Mutating a minibinder against a MoaD/ThiS family protein

The target is a MoaD/ThiS family protein from Gammaproteobacteria: MNLSFEFYGELIPLLAGNERFTLNASPPPATVADALVLLADHWPALQPRLDQCAVVCGSEVLLRSDPVPASGQLALLPPVAGG

The starting binder has 94 residues: SLSDAERKELVYQKYLNLKRAARRVVAELLRRADDNGDDARRRRVLRFKKDFGQLLGKAQRQFDKGDGSPESLARLVDYLVSEFEKFLEKILSD

Computed backbone of the complex, before any changes:
Amino acid sequence: MNLSFEFYGELIPLLAGNERFTLNASPPPATVADALVLLADHWPALQPRLDQCAVVCGSEVLLRSDPVPASGQLALLPPVAGG
Amino acid sequence: SLSDAERKELVYQKYLNLKRAARRVVAELLRRADDNGDDARRRRVLRFKKDFGQLLGKAQRQFDKGDGSPESLARLVDYLVSEFEKFLEKILSD
């Protein structure tokens, strides 16, 4: 499964300005939480921020326990209110 | 009873109202920070403007695509409203 992550706000500087990251997961992660573990394994600098992010596919706000969408498209929206 | 298109239009109106409110509030807060020489507040407001603007851009793209249910779009807009309200609470409590 190809996972495609979109990054917003404070996440972008942590990835040297990259707004997207794609990884191929085999086997496919079952849940959003599992997908985020794979992301943090690739980008450890994200780990302290991930728990605070909303995860969205298109307009659909997802729970960590939700299955990974078939599209593999996940947007990470960090808190922007000042944290 | 409202159709899905009509319900999406109501959500879009709420989103547009949020954009207008955010623009007005940010401009006023920057004006006051400048008047008071409050550089720390100015930086916090500018950071919010940039980061919240990126989230508004994502929401705009979802509306432009026209996919998504009225319910999912409403939840996305409600998330944005919540982030704006959190910012106001923090900036006004200083």
């Amino acid at each position: 499964m190809n996972l495609s992550f979109e990054f917003y706000g404070e996440l972008i500087p942590l990835l040297a300005g990259n707004e997207r990251f794609t990884l191929n997961a085999s086997p496919p992660p079952a849940t959003v939480a599992d997908a985020l573990v794979l992301l943090a394994d690739h980008w450890p600098a994200l780990q302290p921020r991930l728990d605070q992010c909303a995860v969205v596919c298109g307009s659909e706000v997802l729970l960590r326990s939700d299955p990974v969408p078939a599209s593999g498209q996940l947007a990470l929206l960090p808190p922007v209110a000042g944290g | 009873s409202l159709s899905d298109a009509e319900r999406k239009e109501l959500v879009y109106q709420k989103y547009l109202n949020l954009k207008r409110a955010a623009r007005r509030v940010v401009a006023e807060l920057l004006r006051r920070a400048d008047d008071n020489g409050d550089d720390a507040r100015r930086r916090r407001v500018l950071r919010f403007k940039k980061d919240f603007g990126q989230l508004l851009g994502k929401a705009q793209r979802q509306f432009d695509k026209g996919d998504g249910s009225p319910e999912s779009l409403a939840r996305l807009v409600d998330y944005l409203v919540s982030e704006f309200e959190k910012f106001l609470e923090k900036i006004l409590s200083d």

The site combines a largely hydrophobic strand surface (Y8, A54, V56, A75, L77), a loop from G58 to V61, and the tail from P78 to G83, with G9 and E10 to one side. The binder meets it with its second and third helices. Binder F48, F52 and L55 gather around target V80, while binder R47 and R75 form salt bridges with target E10 and E60. All structures and binding effects described here are computed, and none has been measured. Each step mutates the current lead, meaning the best design so far.

Step 1 makes F52→W in the binder's second helix, and the variant scores far below the starting design. The phenylalanine rests against target V80, whereas the tryptophan variant cannot be placed reliably on the target. The larger ring may not fit the space beside that valine. F52 stays.

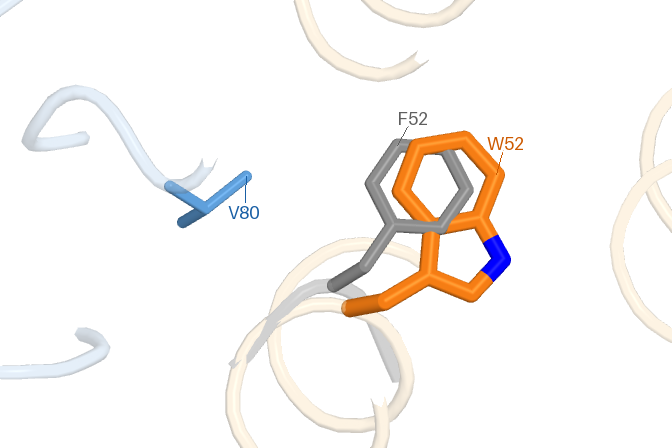
F52→W near target V80, with the variant laid onto the earlier design's pose; the old side chain is gray, the new one orange and the target's residues blue. Here and below, any dashes link polar atoms that lie close in one sampled model; some don't hold up in repeat predictions, and the text doesn't count them.

Step 2 pairs L55→W with Q62→H and is predicted to bind far worse. Binder L55 lies against target Y8, L77 and V80, and binder Q62 against target G58 and S59. With both replaced, no dependable binding arrangement emerges. Crowding by tryptophan is plausible, but the two effects cannot be separated, and neither mutation is kept.

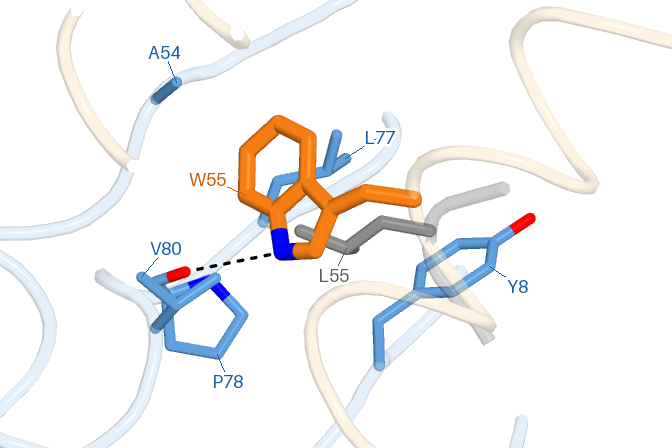
L55→W among target Y8, A54, L77, P78 and V80.

In step 3, G68→Y comes out behind in the prediction. This binder loop glycine only grazes target S59, while the tyrosine settles against both G58 and S59. Added contact is thus no guarantee of improvement. Glycine allows backbone shapes that other residues resist, and the loop may need that freedom, so G68 remains.

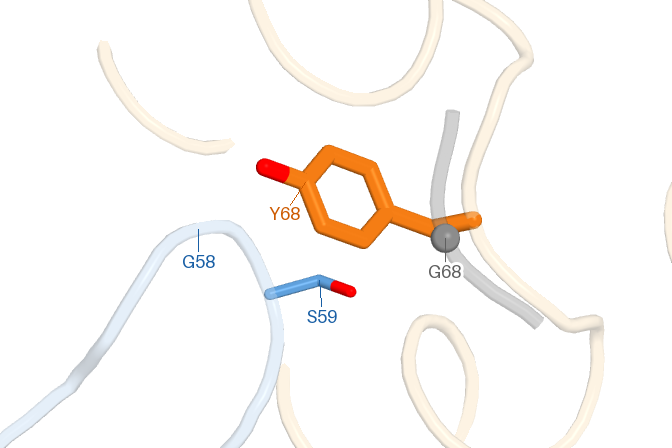
G68→Y beside target G58 and S59.

Step 4 combines S72→L and E83→W in the third helix, and the predicted effect is strongly negative. Binder S72 hydrogen-bonds to target S59, and binder E83 to the backbone of target V80. The variant's position on the target is uncertain. Trading polar partners for bulky hydrophobic groups could explain this, though either mutation might be responsible. Both are dropped.

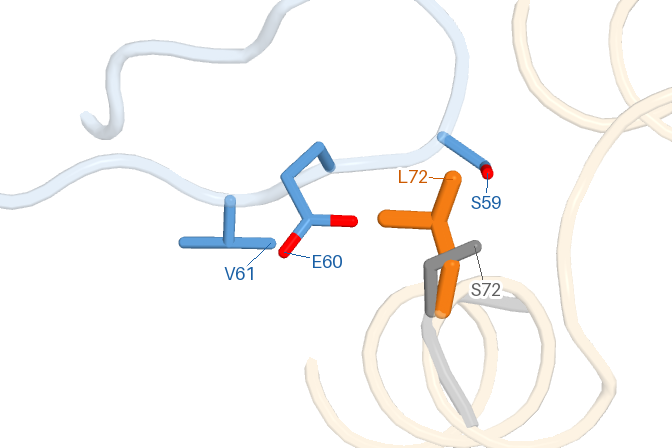
S72→L near target S59, E60 and V61, with the variant laid onto the earlier design's pose.

Step 5, L55→Y, scores above the starting design. Tyrosine keeps the leucine's contacts with target Y8, L77 and V80, and also reaches P78, touching it and hydrogen-bonding to its backbone. Elsewhere, binder D51 loses touch with target G9 and V80, and binder K58 with target A75. Fuller coverage of the surface where the tail begins seems to outweigh those losses. This variant becomes the current lead.

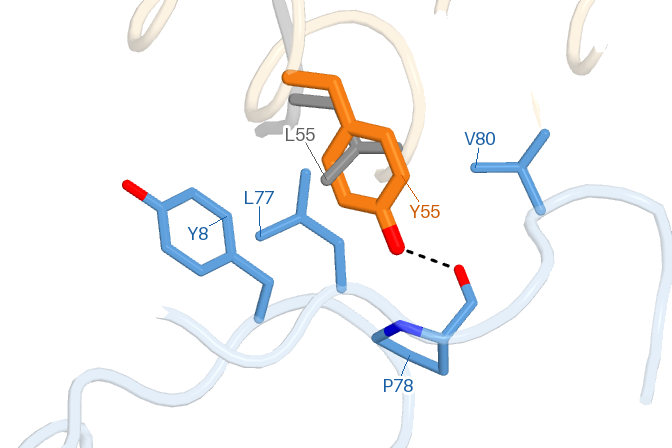
L55→Y among target Y8, L77, P78 and V80.

With L76→I in step 6, the design is predicted to bind far worse. The leucine sits against the target loop at S59, and the isoleucine variant yields no trustworthy complex. The two residues are the same size, but isoleucine branches closer to the backbone, which may disturb the helix or its fit to the loop. L76 is retained.

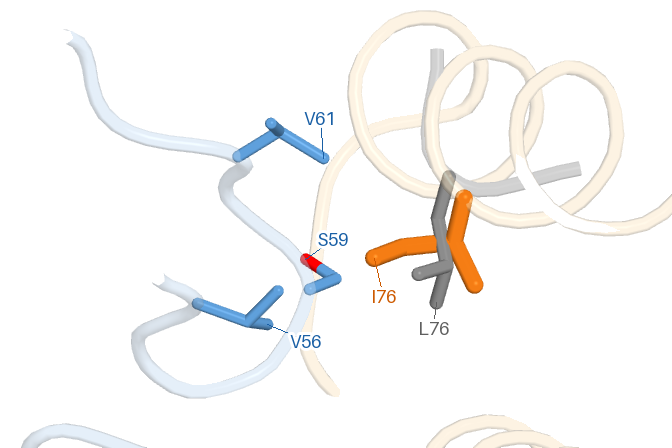
L76→I near target V56, S59 and V61.

Step 7 introduces F48→M and Q54→M, which together come out far behind in the prediction. Binder F48 touches target V80, while binder Q54 lies against target Y8 and hydrogen-bonds to the backbone of G9. Methionine offers neither an aromatic ring nor an amide, so either loss could matter. There is no reliable model of the new contacts, and the pair is discarded.

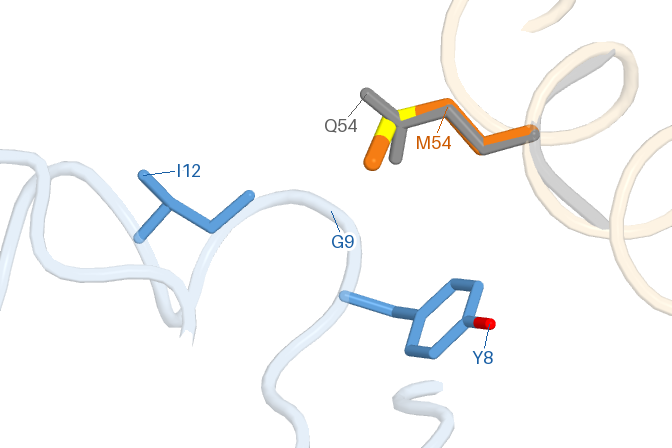
Q54→M near target Y8, G9 and I12.

Step 8 makes Y79→H and scores far below the current lead. The tyrosine spans target A54 and L77, but histidine reaches only A54. A hydrogen bond from binder K90 to the backbone of target G82 also disappears. The smaller, more polar ring probably covers this hydrophobic patch less well, and Y79 stays.

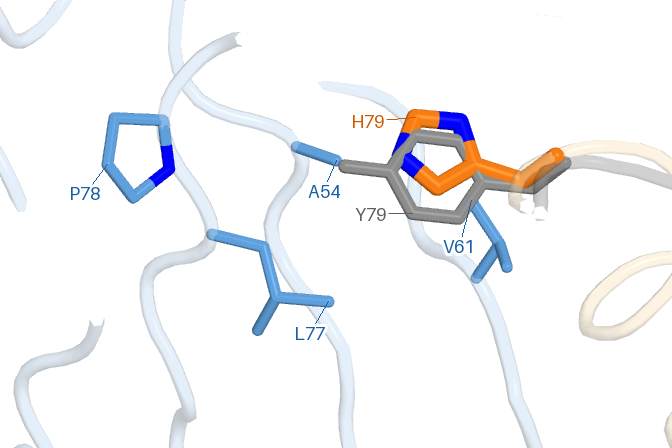
Y79→H near target A54, V61, L77 and P78.

For Q54→T with Y55→M in step 9, the predicted effect is strongly negative. Threonine still touches target Y8 but loses the hydrogen bond to G9. Methionine keeps target L77, P78 and V80 while giving up Y8 and the hydrogen bond to P78. Gains elsewhere, including a salt bridge from binder R61 to target E6, do not compensate. This step alone cannot apportion the blame, and neither mutation is carried forward.

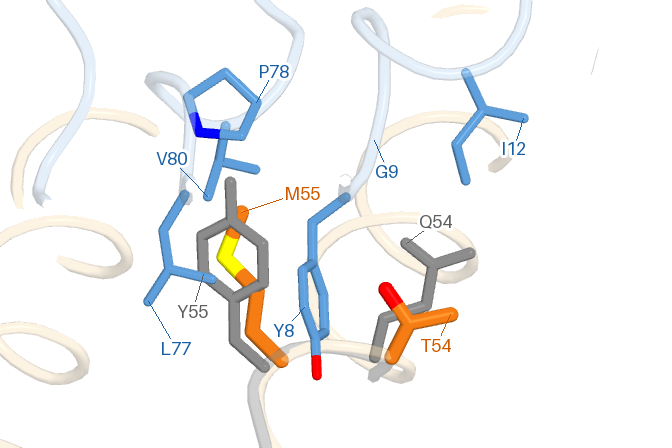
Q54→T and Y55→M with target Y8, G9, I12, L77, P78 and V80.

Step 10 joins V25→A and S69→T, and the design is predicted to bind better. Position 25, in the binder's first helix, has no lasting contact with the target before or after. In the binder loop, the new T69 merely brushes target S59. These contacts do not explain the gain or show which mutation supplies it. Both enter the current lead.

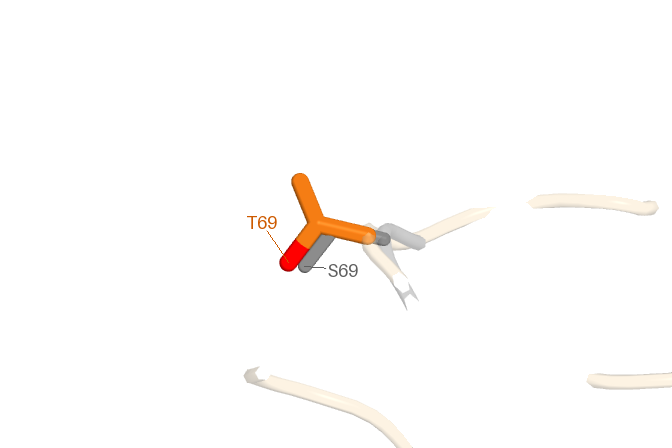
S69→T, with no target residue close enough to be drawn.

In step 11, Q62→E scores about level with the current lead. Glutamate lies against target G58 and S59 just as the similarly shaped glutamine does. Binder D51 regains target G9 and binder K58 hydrogen-bonds to the backbone of target G58, while binder L76 loses a contact with target V61. The charge appears to be tolerated, but the mutation is not adopted here.

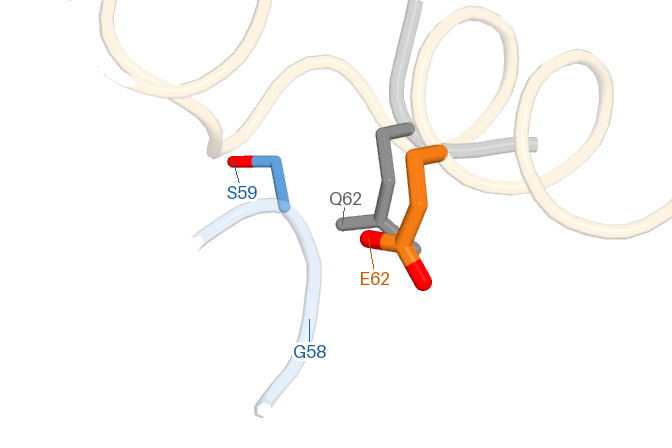
Q62→E beside target G58 and S59.

Step 12, F87→R, comes out far behind in the prediction. The phenylalanine makes only glancing contact with target A81, yet the arginine variant has no well-defined placement. So light a contact hardly explains the result. The ring may instead support the binder's own packing, where a charge would be unwelcome. F87 is kept.

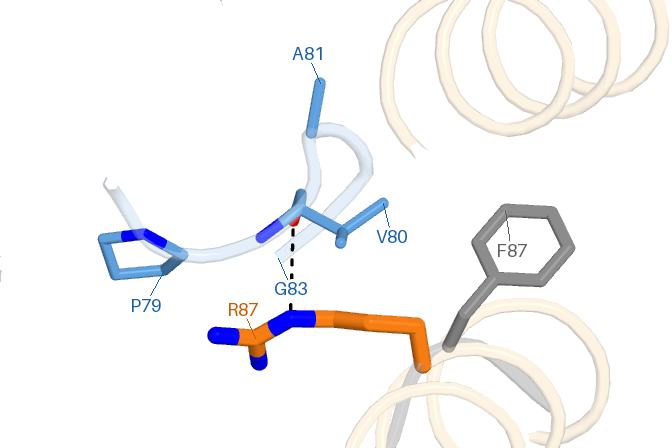
F87→R near target P79, V80, A81 and G83.

Step 13 combines K58→L with Q62→E, and the predicted effect is positive. Binder K58 touches target Y8, V56 and A75, whereas leucine touches Y8 and L77. Binder E62 stays against target G58 and S59 and adds a hydrogen bond to the S59 backbone, and binder D51 again meets target G9. Since Q62→E alone made little difference, the gain appears to need K58→L, by itself or together with the glutamate. An uncharged side chain plausibly suits this hydrophobic surface better. Both mutations join the current lead.

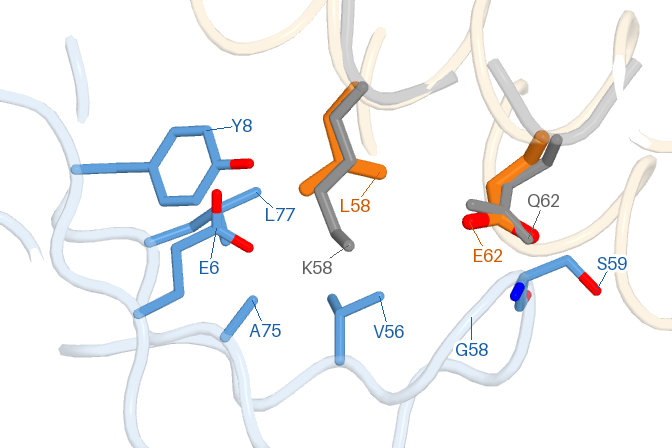
K58→L and Q62→E with target E6, Y8, V56, G58, S59, A75 and L77.

With R75→H in step 14, predicted binding is essentially unchanged. The salt bridge to target E60 gives way to a contact with V61, and binder K90 loses its hydrogen bond to the backbone of target A81. The salt bridge seems dispensable, or else the new contact offsets its loss. The current lead keeps R75.

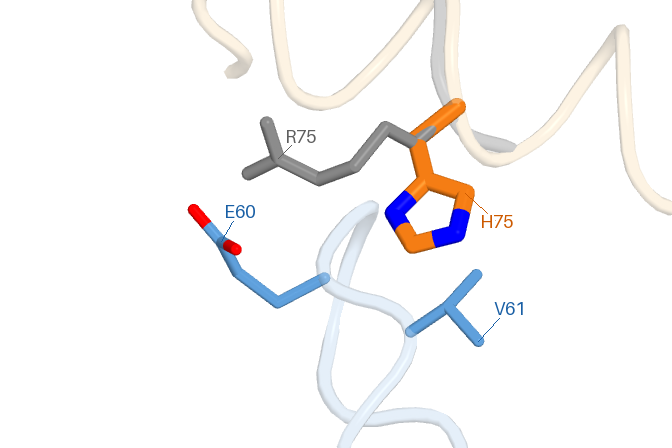
R75→H beside target E60 and V61.

Step 15 makes L73→Y and K90→L, and comes out roughly even in the prediction. Either residue at binder position 73 rests against target S59. Leucine at 90 still touches target A81 but cannot form the lysine's hydrogen bond. Both positions look permissive, although opposing effects could be cancelling. Neither mutation is taken up.

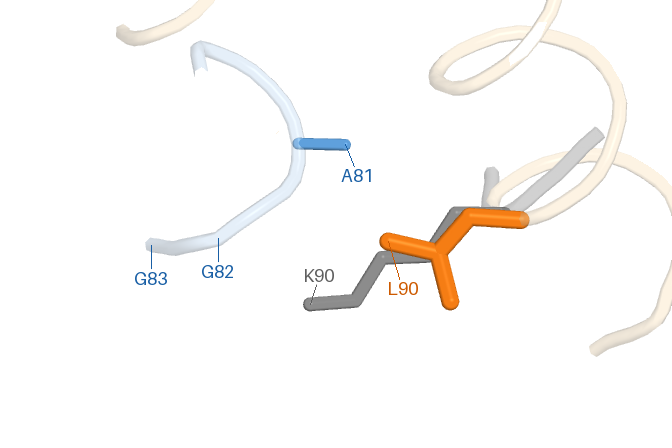
K90→L near target A81, G82 and G83.

Step 16 makes Y55→M alone and scores about the same as the current lead, which keeps Y55. Methionine touches target Y8, L77, P78 and V80 without the hydrogen bond to P78, and binder L58 loses target L77. This suggests that reaching across the patch matters more than that bond. It also casts suspicion on Q54→T in step 9, though the surrounding sequence has since changed.

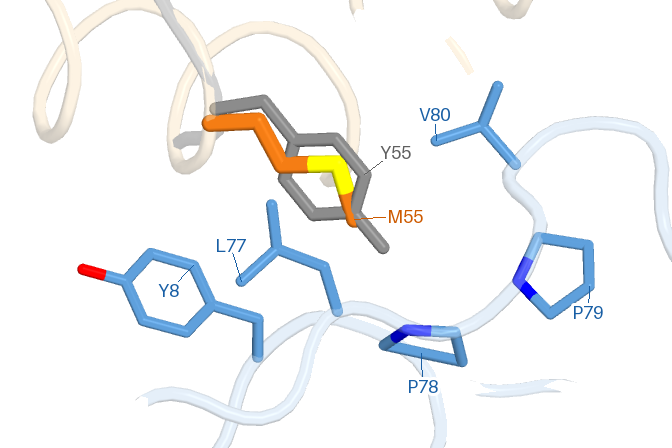
Y55→M among target Y8, L77, P78, P79 and V80.

The best design is the one from step 13, carrying V25→A, L55→Y, K58→L, Q62→E and S69→T. It is predicted to bind far better than the start, with a confidently modelled interface. Its sequence is: SLSDAERKELVYQKYLNLKRAARRAVAELLRRADDNGDDARRRRVLRFKKDFGQYLGLAQREFDKGDGTPESLARLVDYLVSEFEKFLEKILSD

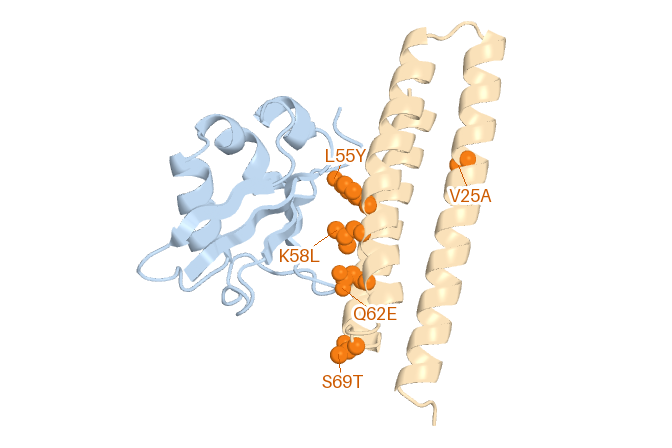
The whole final complex, with the target pale blue, the binder pale orange and the side chains that differ from the start as orange spheres.

For this target, the predictions favor broad hydrophobic coverage of Y8, L77, P78 and V80. On the binder, that means tyrosine at 55 (methionine also serves in the final design), leucine at 58 alongside glutamate at 62, phenylalanine at 52 and tyrosine at 79. They also favor keeping binder L76, G68 and F87. Binder F48 and the hydrogen-bonding Q54, S72 and E83 look worth preserving, though each was changed only in a pair. Binder A25 and T69 help together for unclear reasons, while positions 73, 75 and 90 appear more forgiving. The predictions disfavor tryptophan at 52, isoleucine at 76, histidine at 79, arginine at 87 and tyrosine in place of the loop glycine at 68.